The surface our binder covers is a stretch of β-sheet and neighbouring loops on GrlR, a negative regulator of type III secretion, here from Acidobacteriota. The binder, a 72-residue miniprotein, lays two helices across it.

Here is the target: MDGLWTTEFGSSTGIFGGGVAVFRDGKILGGDATYYYIGEYTLTGNAFKATLRISPFIEGAESVFKTVGRDLTLDLEGSLTSKDQAIAQGHPRGTPGLNFGAKLTRRA

And here is the starting binder: SIRREIRRLMREVQEIIDELARQINASEAAFNAAGGSLPGKTKNAEEHFELLRSNGEFHRLYRALERLLAAA

Computed backbone of the complex, before any changes:
Amino acid sequence: MDGLWTTEFGSSTGIFGGGVAVFRDGKILGGDATYYYIGEYTLTGNAFKATLRISPFIEGAESVFKTVGRDLTLDLEGSLTSKDQAIAQGHPRGTPGLNFGAKLTRRA
Amino acid sequence: SIRREIRRLMREVQEIIDELARQINASEAAFNAAGGSLPGKTKNAEEHFELLRSNGEFHRLYRALERLLAAA
């Protein structure tokens, strides 16, 4: 799964956004215009699981979940759909009823 | 009037958003129920993502109509 990936993502709140992430050696580092991401993943065949902490770096930044000013942890599961494509679904911890989906494309 | 038509469009968009919310909830339930089938979970995740994309598009449209109404 190593590489630089772009992501398109959304939540049940109606916010839809995009970002970038580097996957390497079981670690994820990335960000978008207002949040940065730090996490870990495991890959078994084409299936992956990940835990991703997202944190704001812009004052007043609203997350894809409509939260402001606090870190969130996402639990994700997904699969590689081709060499350069992946799909994921998951949930932020502590926010019942919210869900999250992402589509990822390897660019490098 | 322009305001009346904008409000009508906002109601139509809201109905679509409400239906998408129901479909998103159903899609999450289907994903969780798929259990150990990776192809089934993958297909459900792809459908879920497309619903979230559509939901985002209609939420953006709703907000644009709100701005137009405020300016009218």

Every structure and effect we discuss comes from a prediction model, and real binding may differ. Mutations are always in the binder, and each mutant is compared with the baseline, the best design so far.

We begin with I24Q and H59Q. Binder Ile24 grazes target Ser12 and Asn99, while His59 rests on target Gly14. The mutant is predicted to be strongly affinity-reducing. The model finds no convincing pose, and such light original contacts do little to explain why.

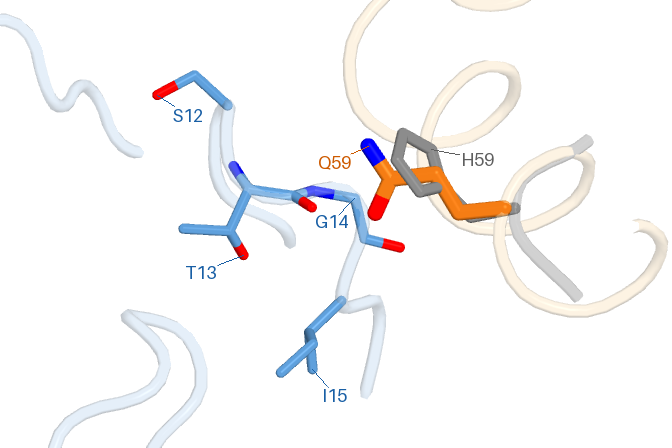
H59Q overlaid on the earlier pose near target Ser12, Thr13, Gly14 and Ile15, with the old side chain gray, the new one orange and the target blue. The close-ups each come from a single predicted structure, whose polar contacts are dashed; the text follows the consensus of the predictions, so the two can differ.

Next come L38H and K41A. Leu38 lies against target Asn46, Ala47 and Ser79, and Lys41 forms a salt bridge with target Glu77. The predicted consequence for complex formation is little or no difference, so we keep the baseline. Neither new residue holds a steady contact, but binder Ile24 and Asn25 now engage target Asn99, perhaps compensating.

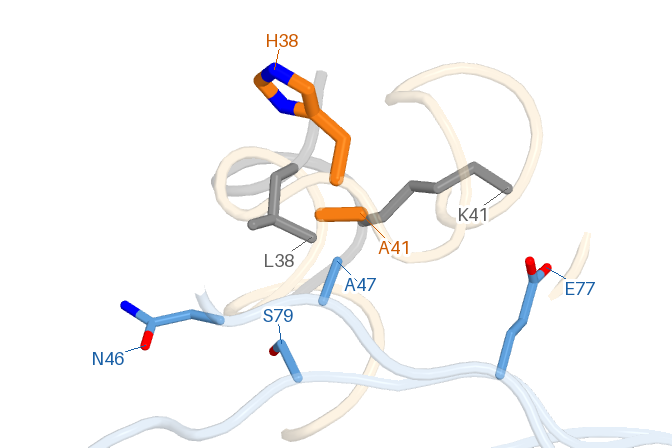
L38H and K41A beside target Asn46, Ala47, Glu77 and Ser79.

F31M and F49M replace two aromatic rings. Phe31 covers target Glu77 and Gln89, and Phe49 sits among target Glu8, Phe16, Ile87, Ala102 and Lys103. With these mutations, the complex is expected to form far less readily. No reliable pose emerges. Flexible methionine may be a poor substitute for a flat ring at either site.

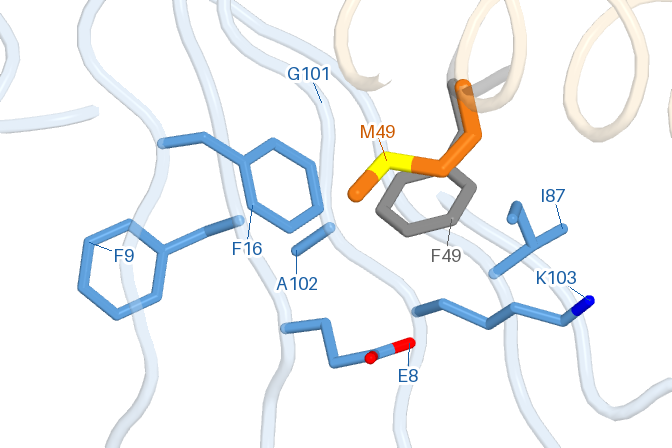
F49M among target Glu8, Phe16, Ile87, Ala102 and Lys103.

Now consider L52R with N55Q. Leu52 nestles against target Gly10, Ser11, Phe100 and Gly101, while Asn55 skims target Ser11, Ser12 and Gly14. Compared with the baseline, the pair produces much looser predicted binding. The binder has no clear placement. Glycines leave a shallow floor that suits leucine and probably not a long, charged arginine, though N55Q may contribute.

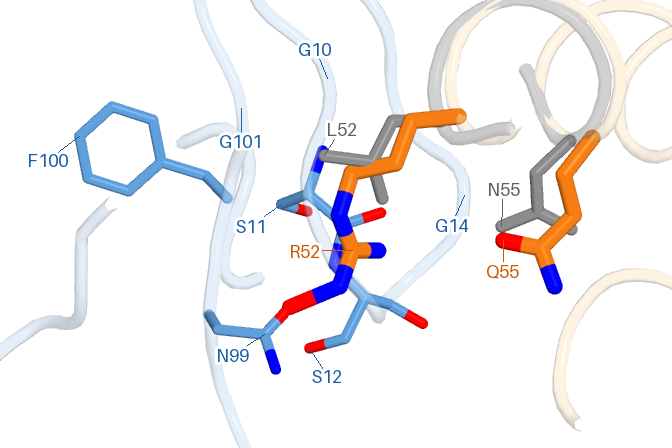
L52R and N55Q near target Gly10, Ser11, Phe100 and Gly101.

A45W and G56M enlarge two small residues. Ala45 touches target Ile87, and Gly56 lies just within reach of target Gly14 and Phe16. The computed verdict is a badly impaired binder. It cannot be placed with confidence, plausibly because the added bulk holds the helix off the sheet.

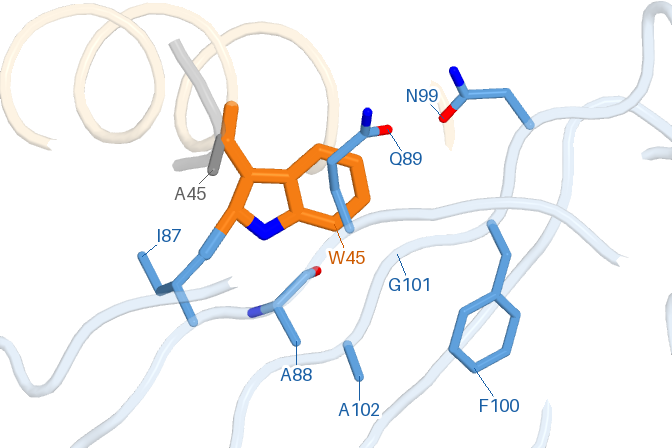
A45W beside target Ile87, Gln89 and Gly101.

Take F31H and H48Y. Phe31 lies over target Glu77 and Gln89, while His48 contacts target Gln89 and hydrogen-bonds to target Asn99. This mutant is predicted to underperform the baseline by a wide margin. Without a trustworthy pose, we can only suspect that histidine is too polar at 31, or tyrosine too large at 48.

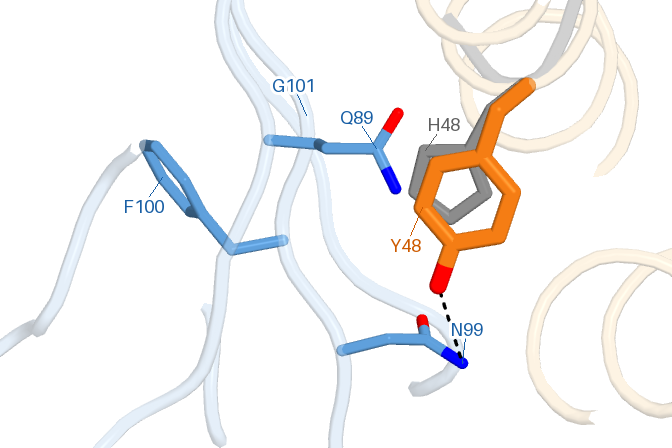
H48Y near target Gln89, Asn99, Phe100 and Gly101.

We turn to R53H and R60L. Arg53 pairs with target Glu8 and leans on target Phe16, though it also sits near the like charge of target Lys103. Arg60 only brushes that phenylalanine. The model classifies the mutant as affinity-reducing. His53 keeps the Phe16 contact but loses the salt bridge, a likely cost, and Leu60 finds no steady partner.

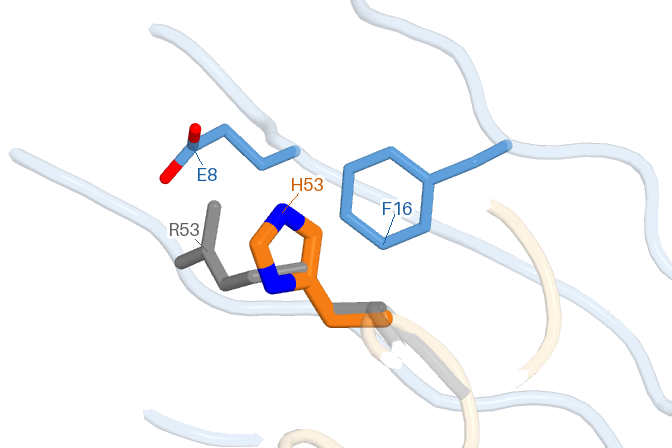
R53H with target Glu8 and Phe16.

Then we have E28H and F49L. Glu28 hydrogen-bonds to target His91 and Asn99, and Phe49 occupies the patch between target Phe16 and Ile87. The expected consequence for complex formation is a large loss. No dependable pose remains. Leucine may underfill the patch, and histidine may fail to replace the carboxylate's bonds.

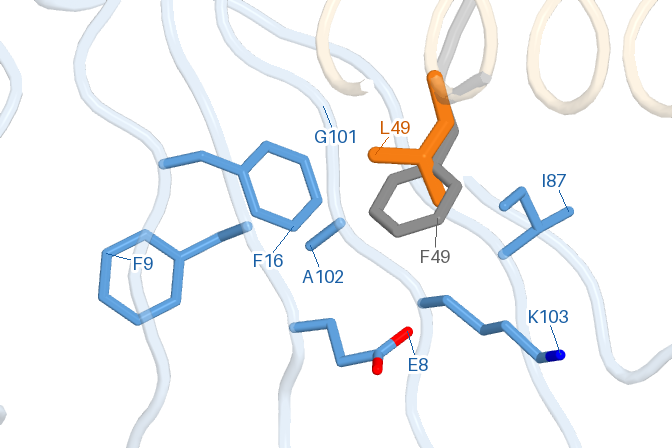
F49L among target Glu8, Phe16, Ile87, Ala102 and Lys103.

E28D and F31Y shorten the acid that reaches target His91 and Asn99, and add a hydroxyl to the ring over target Glu77 and Gln89. The complex is predicted to form more readily, and this becomes the baseline. Asp28 hydrogen-bonds to target Gln89 and His91, and Tyr31 to target Glu77. Binder Ile24 and Asn25 engage target Asn99, while His48 gives up its bond there. The reorganized polar network may be a better fit.

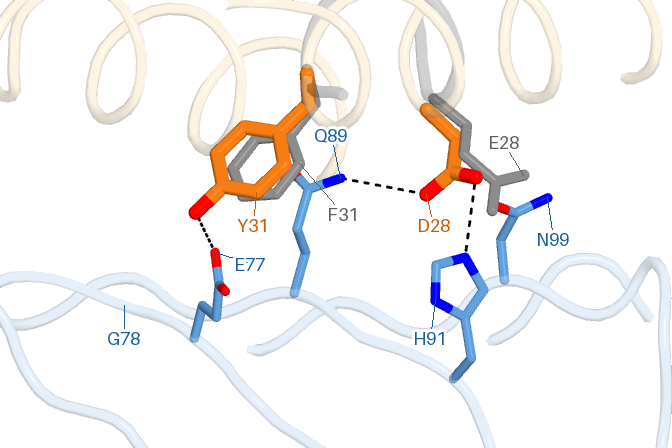
E28D and F31Y with target Glu77, Gln89, His91 and Asn99.

On that background come N32H and A45S. Asn32 hardly reaches target His91, and Ala45 rests on target Ile87. Relative to the baseline, the pair gives tighter modelled binding, so we carry both forward. His32 remains peripheral. Ser45 keeps the Ile87 contact and hydrogen-bonds to target Gln89, which Asp28 releases. Serine plausibly adds a polar partner while staying small enough to fit.

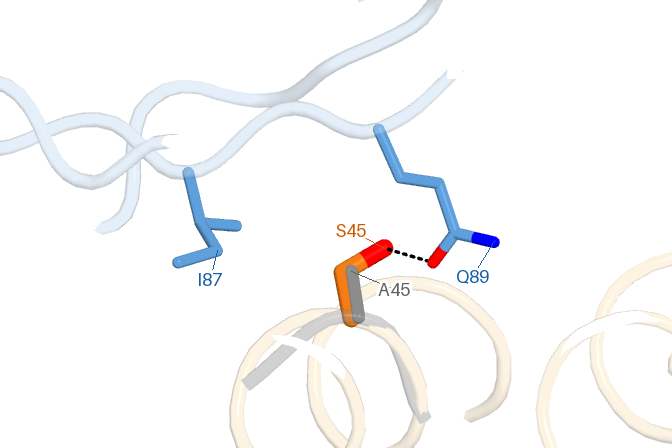
A45S with target Ile87 and Gln89.

Next are L38V and R53F. Leu38 contacts target Asn46 and Ala47, while Arg53 meets target Glu8 and Phe16. The predicted verdict is an impaired binder. Val38 scarcely reaches the target, and Phe53 retains only the Phe16 contact. Binder Ser37 gains hydrogen bonds, but Tyr31 and Thr42 lose theirs. Since an earlier mutant tolerated losing the Leu38 contacts, the missing salt bridge is the likelier cause.

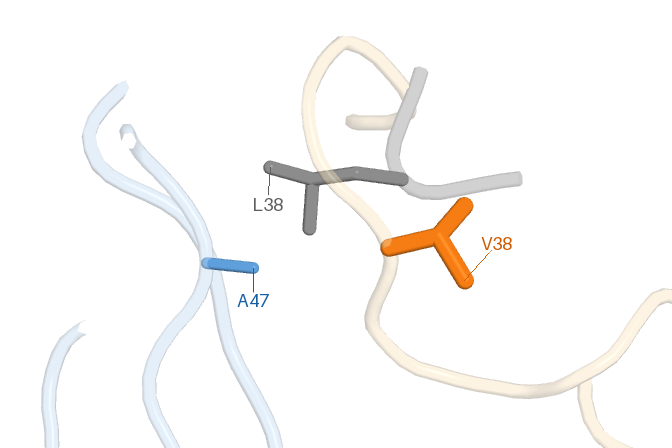
L38V near target Ala47, with the old binder overlaid on the new pose.

D28E and N55A follow. Asp28 bonds to target His91 and touches target Asn99, while Asn55 skirts the target from Ser11 to Gly14. The mutant is expected to fall far short of the baseline. Glu28 bonds to Asn99 instead, binder Ile24 and Asn25 lose their hold there, and Ala55 just grazes target Gly14. The longer acid may disrupt the network, although Asn55 could matter more than its contacts suggest.

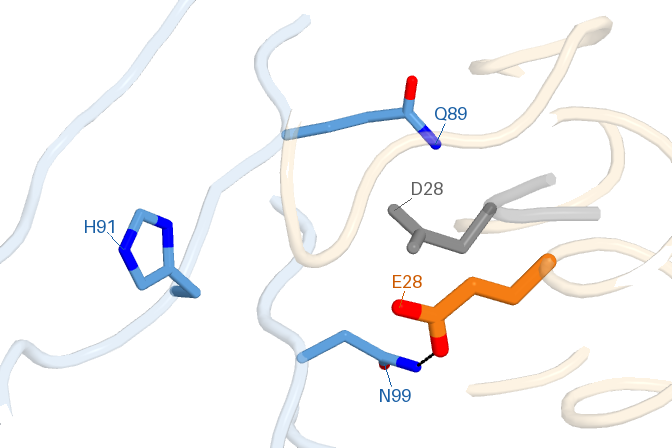
D28E with target Gln89, His91 and Asn99.

Now we try Y31F and N44A. Tyr31 hydrogen-bonds to target Glu77 and covers target Gln89, which Asn44 only brushes. The mutant is predicted to be affinity-enhancing and becomes the baseline. Phe31 still covers both target residues, Ala44 remains marginal, and Asp28 switches its bond from target His91 to Gln89. The hydroxyl appears dispensable, but the contacts do not explain the gain.

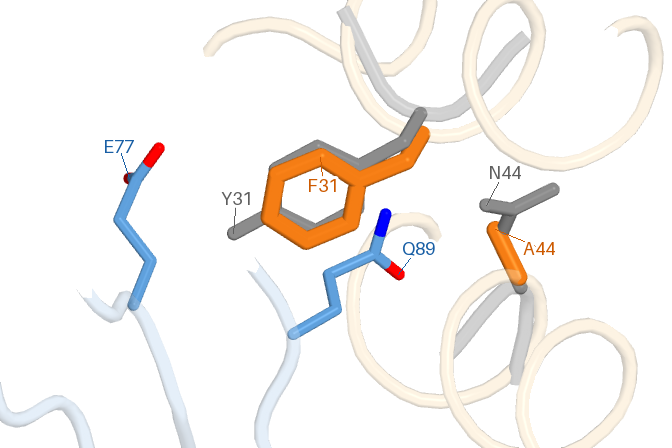
Y31F and N44A with target Glu77 and Gln89.

Consider E46I and H59L. Glu46 lies against target Ile87, and His59 against target Gly14. The computed consequence for complex formation is a loss. Ile46 keeps its contact, but Leu59 only skims the target loop, and binder Leu52 slips from target Gly10 and Gly101 toward Ser12. That poorer seating may outweigh any benefit of added hydrophobicity.

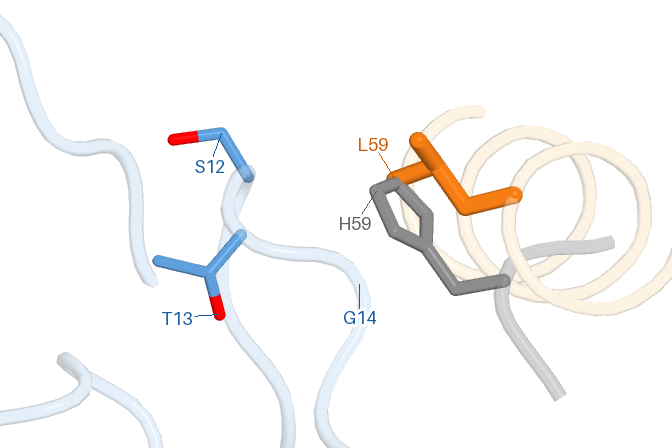
H59L near target Ser12, Thr13 and Gly14.

K41T and N55H replace the lysine paired with target Glu77 and the asparagine skimming target Ser11, Ser12 and Gly14. With them, the complex is expected to form much less readily. Thr41 has no stable contact, His55 stays at the loop's fringe, and binder Leu38 leaves its target patch. An earlier mutant tolerated losing both the salt bridge and that patch, so suspicion falls on position 55.

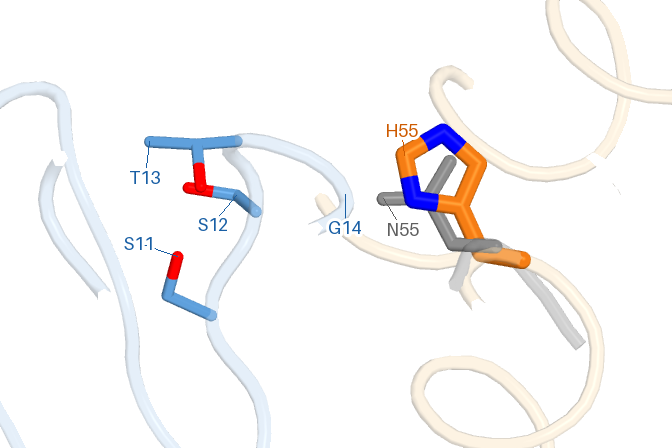
N55H beside target Ser11, Ser12, Thr13 and Gly14.

E46K and H59R put positive charges where Glu46 meets target Ile87 and His59 meets target Gly14. Against the baseline, they produce far looser predicted binding. The model settles on no credible pose. Repulsion from nearby target lysines is possible, though neutral replacements at these sites also fared poorly.

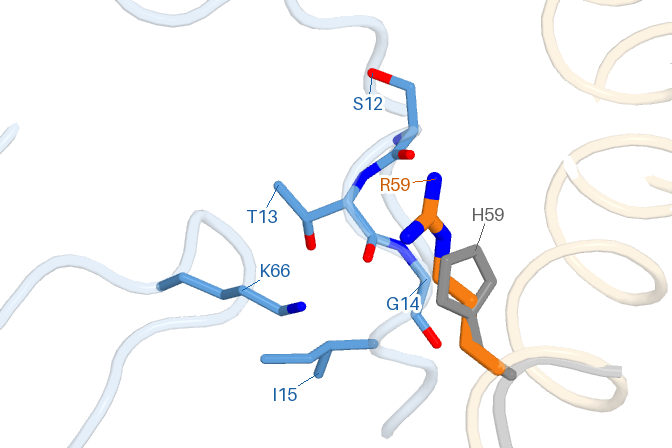
H59R overlaid on the earlier pose near target Ser12, Thr13, Gly14, Ile15 and Lys66.

Take F49L with R53W. Phe49 spans target Glu8, Phe16, Ile87, Ala102 and Lys103, and Arg53 meets the first two. The modelled verdict is a severely impaired binder. Leu49 no longer reaches Glu8 or Phe16. Trp53 spreads over the target's Glu8 to Gly10 and Phe16 without a salt bridge, and binder Leu52 loses both glycine contacts. The tryptophan's broad surface apparently cannot make up for these losses.

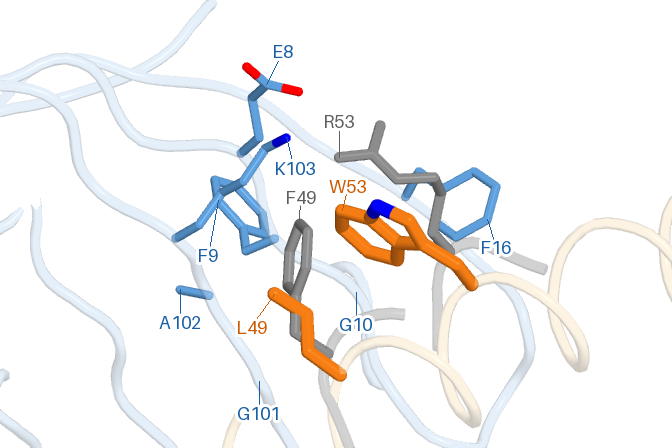
F49L and R53W among target Glu8, Phe9, Gly10, Phe16, Ala102 and Lys103.

The best design therefore carries E28D, N32H, N44A and A45S, with position 31 back at phenylalanine. Its interface is confidently modelled, and it is predicted to bind far better than the starting binder.

Here is its sequence: SIRREIRRLMREVQEIIDELARQINASDAAFHAAGGSLPGKTKASEEHFELLRSNGEFHRLYRALERLLAAA

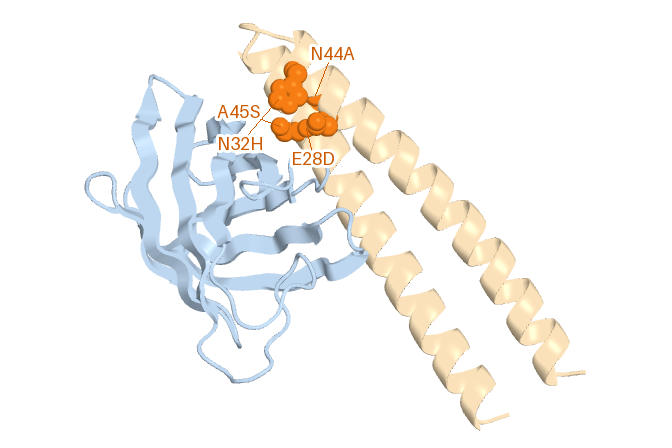
The final complex, with the target pale blue, the binder pale orange and side chains that differ from the start as orange spheres.

So what does this target want? Mutations came in pairs, so individual preferences remain inferences. The predictions favor a hydrophobic core, with binder Phe49 between target Phe16 and Ile87, and Leu52 on the floor formed by target Gly10 and Gly101. Beside it, they favor Arg53 pairing with target Glu8.

Around target Gln89, they favor a phenylalanine or tyrosine ring at binder position 31, a short acid at 28 and a small residue such as serine at 45. Binder Ile24 and Asn25 complete this region against target Asn99. Binder Leu38 and Lys41 appear more negotiable, whereas Asn55 and His59 seem worth keeping despite their light contact with the target loop.

The predictions argue against adding bulk where the helix lies close to the sheet, placing charge on the glycine floor, giving up the ring at 49, or trading the salt bridge at 53 for aromatic contact alone.